# Side-chain replacements in a minibinder against a YopX family protein

The target was a YopX family protein from Paenibacillus.

Target sequence: MSREYKFRAWDGTEMYTPILADGKIYRCGRDFEDGNDAPHDNLMQYTGLKDKMGTGIYEGDILKVPDLYETPENTSMTYHNEIIRFSNCAFRLGNQLLCDYAEYVADECEVIGSKYTHPHLLKEGEGCSI

Starting binder: SLPKIAIVTLDDGQEVEVRVEDWRFKKNKPARRQATLPDGSEVIIRLDRDKKTGSVRVTVYHKGKKYIKTLN

Co-folded model of the target and the binder:
């Protein structure tokens, strides 16, 4: 099995699957044929991981993550939101290395939006933790 | 009856001790907690009851891997 490489792009209004050629971003095949690139659109890398629903996880996605407790007094299931980032040569779930949580994410977490489509799901200035 | 303590052995030889008796969990609702191993690394521990068999499962997530131990 080879690792799947793919990207998602944001044009300011809609998500789309870009065409990447000659160091440029194109929104569709017609734009590629006409040489009409989209140099300011935002690229998001596929992480290679899927959430518990089988949804592919991209850079910029916001995940619903179960809260963790040191003791079992709270039996209600509660959650917090974390963003997928790419920094320091690695994908991260909040501030943690995504690869360290790969099986946990696949079992327990769900993509609920992205920083572009659902910015309101992120608290301003919030530190994320697991 | 259910064991009071479960031990999960990781690939690096470390052992994770889970005091199952300290956990409250329901048949359809898993319990989750985080712990730090002596080497400073983090684990996530999940306890649930397998709906099909009725057995209690202990799942340990560590450094991108998953370990499962079933208790009777």
């Amino acid at each position: 099995m080879s690792r799947e490489y793919k990207f998602r792009a944001w044009d300011g209004t809609e998500m789309y699957t870009p065409i990447l050629a000659d160091g440029k971003i194109y929104r569709c095949g017609r734009d590629f044929e006409d040489g009409n690139d989209a140099p300011h659109d935002n690229l998001m890398q596929y992480t290679g991981l899927k959430d518990k629903m089988g949804t592919g996880i991209y850079e910029g996605d916001i995940l619903k993550v179960p809260d963790l407790y040191e003791t079992p007094e709270n039996t209600s299931m509660t959650y917090h939101n974390e963003i997928i980032r790419f920094s320091n040569c690695a994908f991260r779930l909040g501030n943690q290395l995504l690869c360290d949580y790969a099986e946990y994410v696949a079992d327990e977490c769900e993509v609920i939006g992205s920083k572009y489509t659902h910015p309101h799901l992120l608290k301003e200035g919030e530190g994320c933790s697991i | 009856s259910l064991p009071k303590i479960a031990i999960v052995t990781l690939d690096d030889g470390q052992e994770v001790e889970v005091r199952v008796e300290d956990w409250r969990f329901k048949k359809n609702k898993p319990a989750r907690r985080q712990a730090t191993l002596p080497d400073g690394s983090e684990v996530i521990i999940r306890l649930d009851r397998d709906k099909k068999t009725g057995s209690v499962r202990v799942t340990v997530y560590h450094k991108g891997k998953k370990y499962i131990k079933t208790l009777n």

All structures and binding changes described here are computational predictions, not experimental observations.

## Trial 1: R24A/R46Q/Y61W

R24A/R46Q/Y61W was predicted to be strongly deleterious relative to the starting design, which remained the incumbent. Binder R24 had rested against target E73, R46 had formed a salt bridge with target E108, and Y61 had lain against target E103 and Y104 while hydrogen-bonding to D107. The variant could not be placed reliably, perhaps because it offered these acidic residues less positive charge and lacked the tyrosine hydroxyl.

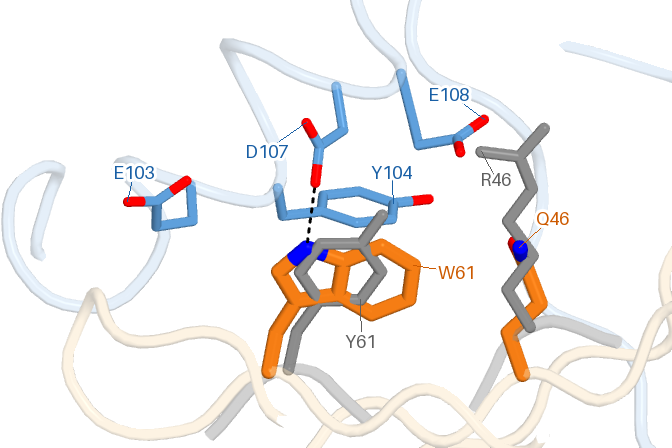
Y61W and R46Q beside target E103, Y104, D107 and E108, with old side chains gray, new ones orange and target residues blue. Only one of the repeated predictions is pictured each time, with dashes for its possible hydrogen bonds; a bond that most other predictions lack is treated as absent in the text.

## Trial 2: R24F/Q34N/R46E/K63R

For R24F/Q34N/R46E/K63R, the predicted effect was sharply negative. R46E put an acid where arginine had paired with target E108, inviting repulsion. Q34N shortened a side chain touching target L68, and R24F removed a charge beside target E73, whereas K63R conserved a peripheral one. No dependable complex emerged to distinguish these effects.

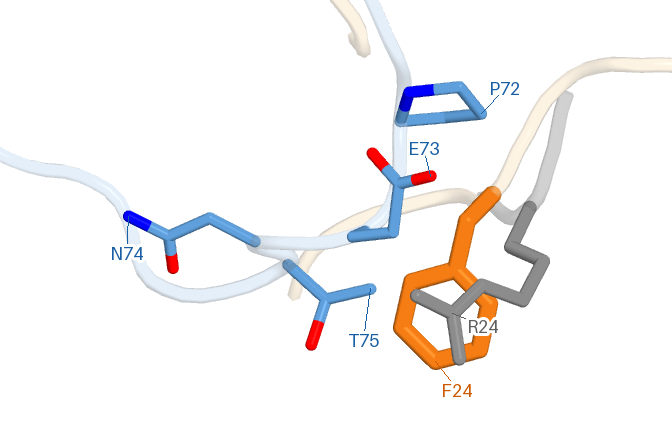
R24F, superimposed on the earlier pose, near target P72, E73, N74 and T75.

## Trial 3: W23F/P30I/Q34R

W23F/P30I/Q34R was predicted to be beneficial and became the incumbent. Like the glutamine before it, binder R34 lay against target L68, but the two backbones now shared a hydrogen bond. Binder E42 also gained packing and a hydrogen bond with target Y101, and K26 reached target S76.

These gains apparently outweighed several losses. Binder position 23 left target P72, positions 30 and 32 left target M77, and R24 left target E73. Because the bond to L68 used backbone atoms, it need not have depended on arginine's charge.

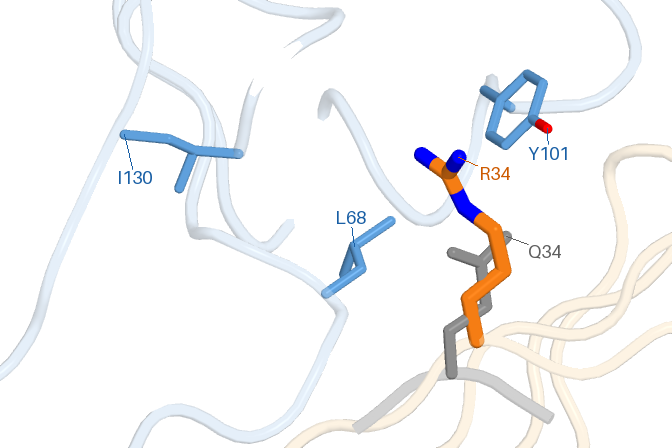
Q34R with target L68, Y101 and I130.

## Trial 4: K27P/Y61R

K27P/Y61R was predicted to weaken binding greatly. Binder K27 had only grazed target T75 and S76, whereas Y61 had fitted against the target helix at E103, Y104 and D107. The variant had no reliable pose, suggesting that a complementary charge could not replace the aromatic ring, although proline may also have distorted the binder loop.

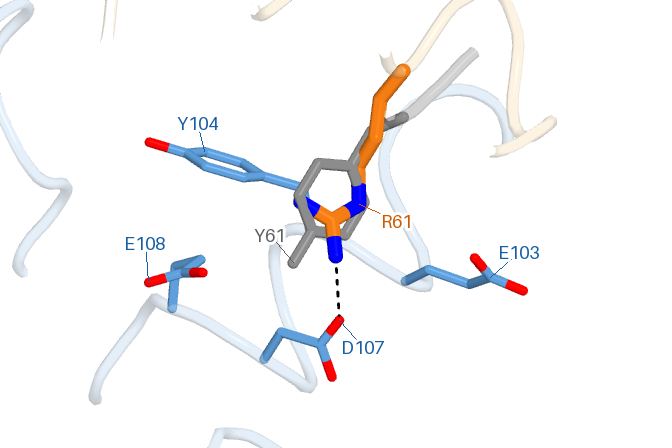
Y61R opposite target E103, Y104, D107 and E108.

## Trial 5: K27Q/R32K

The predicted effect of K27Q/R32K was negative. Binder K32 kept the salt bridge to target E108 and the contact with L68, but no longer reached P66. Binder Q27 made no lasting contact, and E42 lost its packing against target Y101. Arginine's broad guanidinium group may have supplied a surface that lysine lacked.

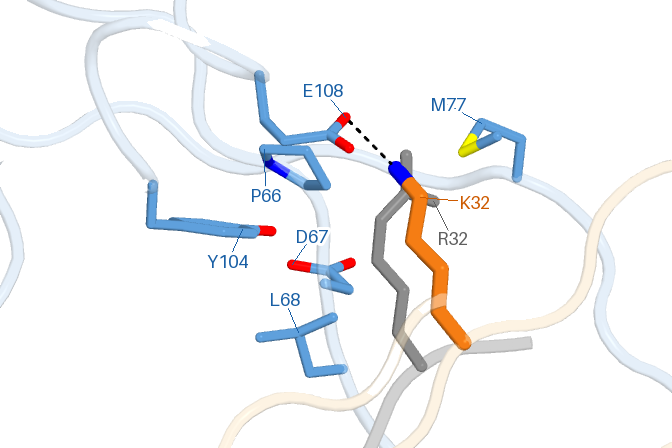
R32K among target P66, L68, M77 and E108.

## Trial 6: F23S/K27G/R46F/Y61L

F23S/K27G/R46F/Y61L was predicted to be severely damaging. Binder F23 and K27 had been marginal to the interface, so the likelier causes were R46F, which could not form a salt bridge with target E108, and Y61L, whose side chain could not hydrogen-bond to target D107. The new contacts remained uncertain.

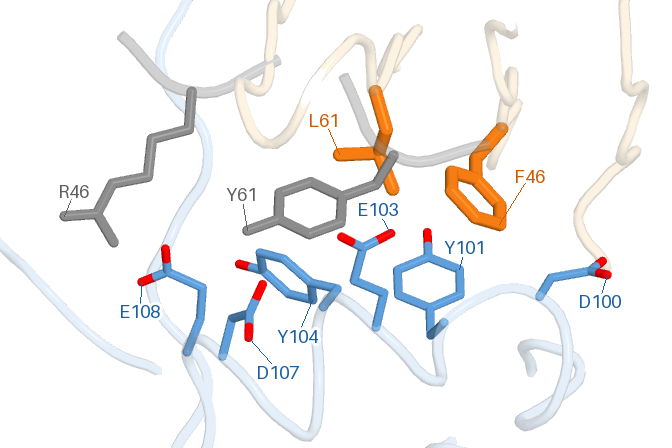
Y61L and R46F with target E103, Y104, D107 and E108.

## Trial 7: D22G/R32V/K65H

D22G/R32V/K65H had a large negative predicted effect. Binder D22 and K65 had merely brushed target E70 and E103, respectively, while R32 had spanned target P66, L68 and E108. Valine has neither that reach nor that charge, which may explain why no convincing pose was found.

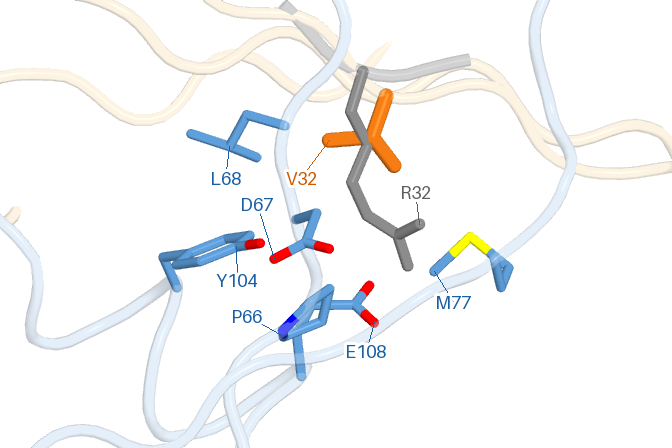
R32V near target P66, L68 and E108.

## Trial 8: R32K/I44V/K65E

R32K/I44V/K65E was predicted to be highly deleterious. Binder K32 again lost target P66. The shorter V44 retained target L68 and Y104 but not Y101, which also lost its packing with binder E42. K65E placed an acid near target E103, so thinner packing and charge repulsion may both have contributed.

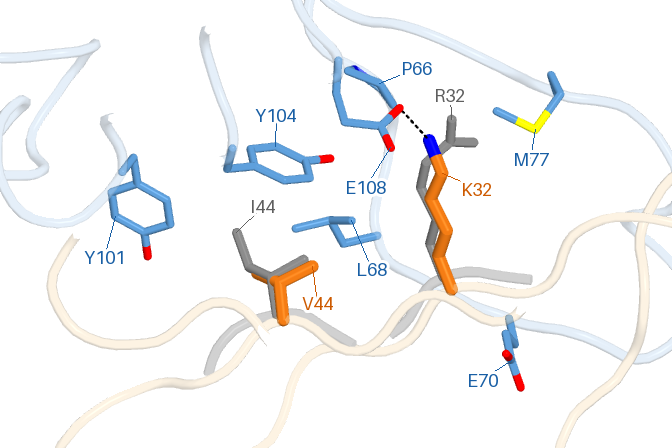
R32K and I44V with target P66, L68, Y101, Y104 and E108.

## Trial 9: R34M/K63A

R34M/K63A was predicted to be neutral and was not carried forward. Binder M34 preserved both the packing and the backbone hydrogen bond with target L68, suggesting that charge at this position was dispensable in this pose. Binder A63 stayed marginal near target D100, and E42 stopped packing against target Y101 without an evident net cost.

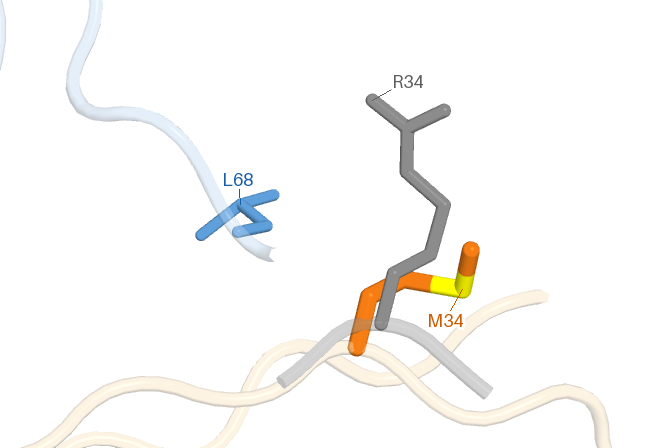
R34M beside target L68.

## Trial 10: D22V/K26N/E42V/K63L

D22V/K26N/E42V/K63L was predicted to strengthen binding and became the incumbent. Where charged side chains had scarcely made contact, binder V22 now met target P72 and L63 lay against target D100. Binder N26 kept target M77 but released S76, and V42 gave up the hydrogen bond and most contact with target Y101.

The pose also shifted. Binder R24 gained a backbone hydrogen bond with target P72 and contact with E73, while R33 reached target P72. Binder R34 now had a backbone hydrogen bond with target Y69 and a salt bridge with E70. Added packing and the removal of carboxylates facing an acidic surface plausibly helped, but no replacement was isolated.

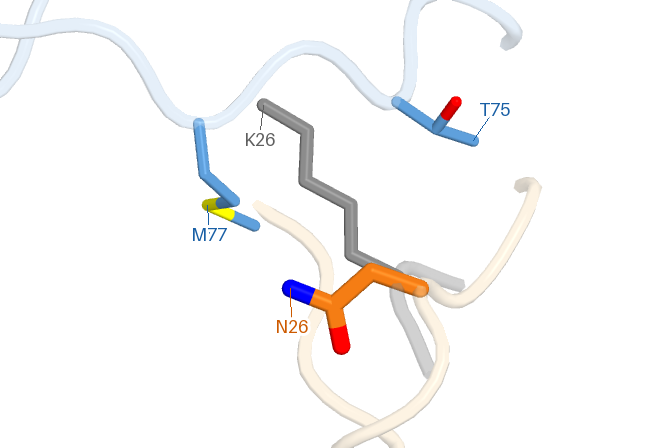
K26N near target T75 and M77, with the old binder superimposed on the new pose.

## Trial 11: R24Y/R34K/G64Y/K66R

R24Y/R34K/G64Y/K66R was predicted to be very damaging. Binder G64 had made a backbone hydrogen bond with target D100, a close approach that tyrosine might obstruct. The other replacements altered binder residues that had engaged target P72 (R24), E70 (R34) and D107 (K66). Without a trustworthy pose, the cause stayed unresolved.

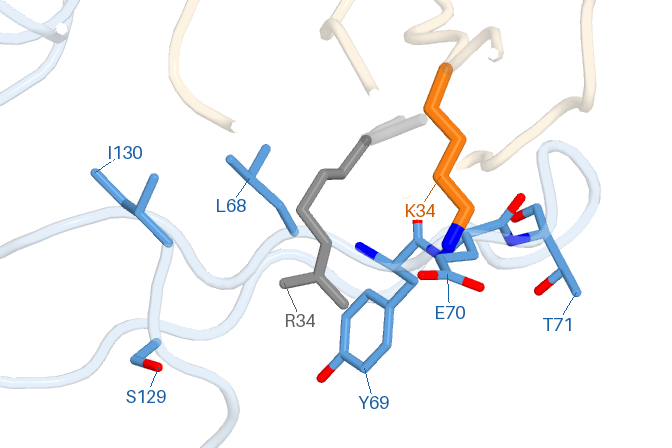
R34K, overlaid on the earlier pose, near target L68, Y69, E70 and T71.

## Trial 12: V22L/R33L/I44L/L63V

V22L/R33L/I44L/L63V was predicted to weaken binding. Binder L22 and L44 kept their predecessors' partners, and L33 added target E70 and T71 to its contact with P72. Only V63 lost ground, withdrawing from target D100. That loss or a subtler mismatch of shape may have mattered, but the contacts gave no clear explanation.

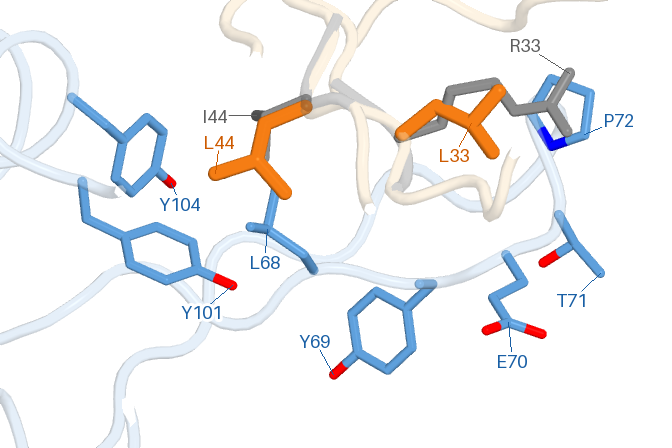
R33L and I44L with target L68, E70, T71, P72, Y101 and Y104.

## Trial 13: R34K/I44E/R46K

For R34K/I44E/R46K, the predicted effect was strongly negative. Binder I44 had nestled among target L68, Y101 and Y104, where burying a carboxylate would probably be costly. The lysines conserved charge but might not have reproduced the arginine salt bridges to target E70 and E108. The variant's placement was uncertain.

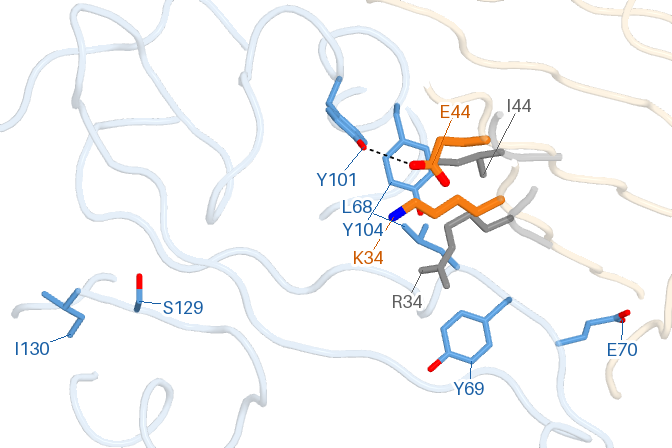
I44E and R34K among target L68, Y69, E70, Y101 and Y104.

## Trial 14: Y61N/L63V

Y61N/L63V was predicted to be markedly deleterious, and no reliable complex resulted. Asparagine can hydrogen-bond, but was probably too short to cover target E103 and Y104 and reach D107 as binder Y61 had. L63V also trimmed the side chain touching target D100.

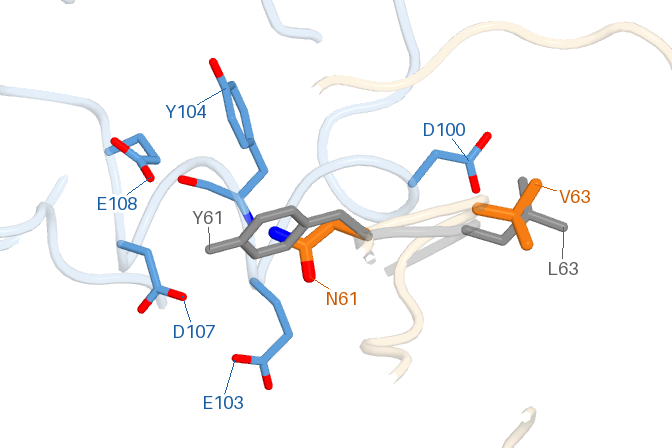
Y61N and L63V, placed on the earlier pose, with target D100, E103, Y104 and D107.

## Trial 15: K4R/R33V

K4R/R33V was predicted to be advantageous and became the incumbent. Binder R33 had contacted only target P72, whereas V33 lay along E70, T71 and P72. Binder position 4 had no persistent contact before or after, making valine the likelier contributor. Leucine had reached the same target residues in trial 12, where other replacements may have masked a gain. Valine's preference for β-strands may also have helped here.

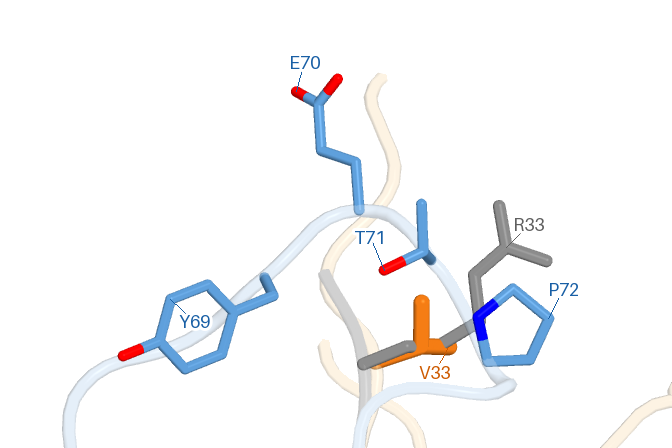
R33V alongside target Y69, E70, T71 and P72.

## Trial 16: F23V/R32V/R34I/V42F

F23V/R32V/R34I/V42F was predicted to weaken binding substantially. Binder V32 lost the salt bridge to target E108 and close packing with P66 and L68. Binder I34 kept the backbone bond to target Y69 but could not form a salt bridge with E70. Binder positions 22, 23, 26 and 63 also loosened their contacts. New packing, by I34 along the target loop and by F42 against target D100 and Y101, evidently did not compensate.

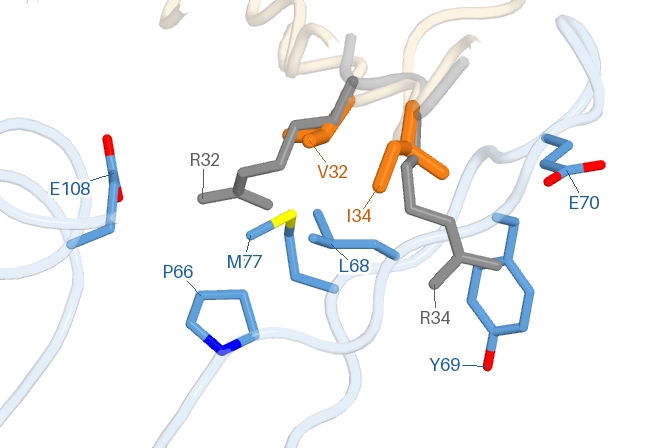
R34I and R32V with target P66, L68, Y69, E70 and E108.

## Trial 17: R24Y/R32K

R24Y/R32K was predicted to be severely deleterious. Binder Y24 lost the backbone hydrogen bond to target P72 and only skimmed E73, while K32 once more missed target P66. Binder V22 and N26 also released target P72 and M77, suggesting that much of this binder loop had loosened.

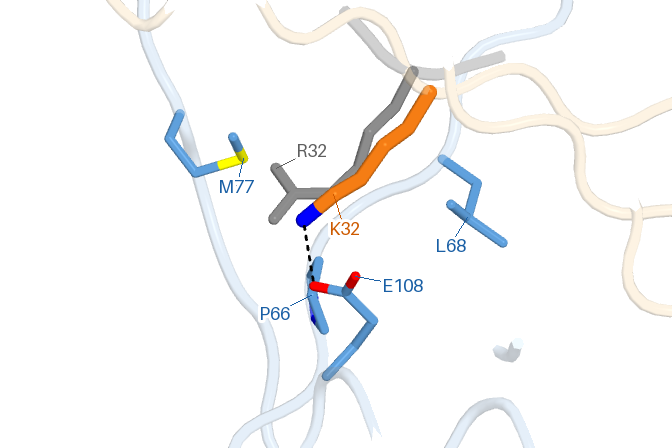
R32K beside target P66, L68, M77 and E108.

## Trial 18: V33R/V42T/L63K

V33R/V42T/L63K had a negative predicted effect and was not retained. Restoring binder R33 forfeited target T71, and restoring K63 left only a glancing contact with target D100. Position 42 remained marginal near target Y101. The result was consistent with a preference for aliphatic side chains at binder positions 33 and 63.

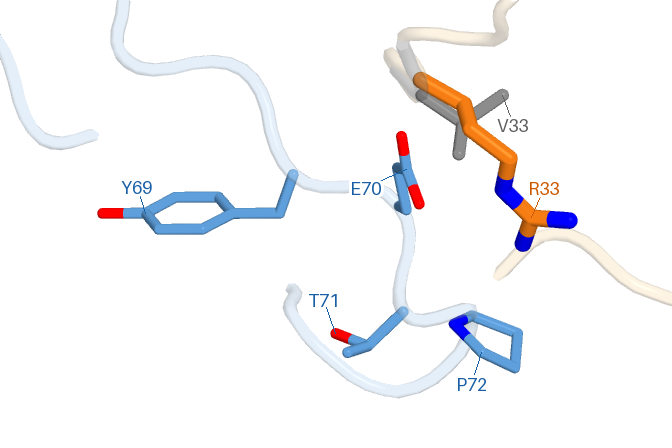
V33R near target Y69, E70, T71 and P72.

## The final design

The best design carried the replacements of trials 3, 10 and 15: K4R/D22V/W23F/K26N/P30I/R33V/Q34R/E42V/K63L. It was predicted to bind far better than the starting design, and its interface was modelled with confidence.

Final binder: SLPRIAIVTLDDGQEVEVRVEVFRFNKNKIARVRATLPDGSVVIIRLDRDKKTGSVRVTVYHLGKKYIKTLN

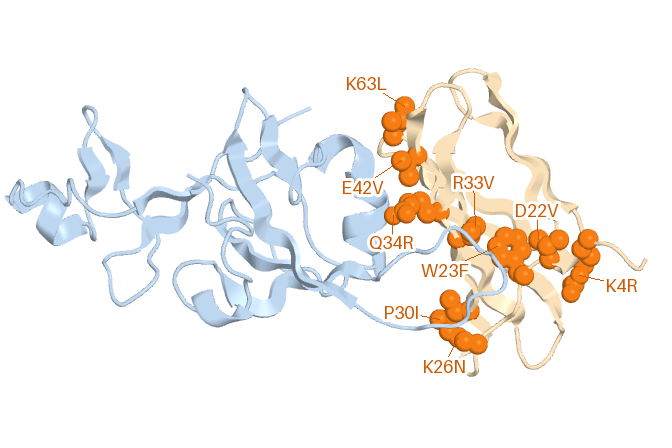
The final complex, with the target pale blue, the binder pale orange and side chains that differ from the start as orange spheres.

## What the predictions favored

Along the target helix, the predictions favored a hydrophobic center bordered by positive charge. Binder I44 fitted among target L68, Y101 and Y104, and Y61 combined aromatic packing with a hydrogen bond to target D107. Binder R32 and R46 paired with target E108, and K66 with target E103 and D107. At target D100, binder L63 supplied packing and G64 a backbone hydrogen bond.

Along the target loop, they favored backbone hydrogen bonds from binder R24 and R34 to target P72 and Y69, with R34 also pairing with target E70. Nonpolar binder V22, F23 and V33 gathered around target P72, and N26 touched target M77.

The predictions disfavored designs that replaced binder Y61, R46, R32 or R24, even with lysine at 32 or 46, as well as those that altered I44 or put bulk at G64. Since every trial combined replacements, these preferences for individual positions remain inferences.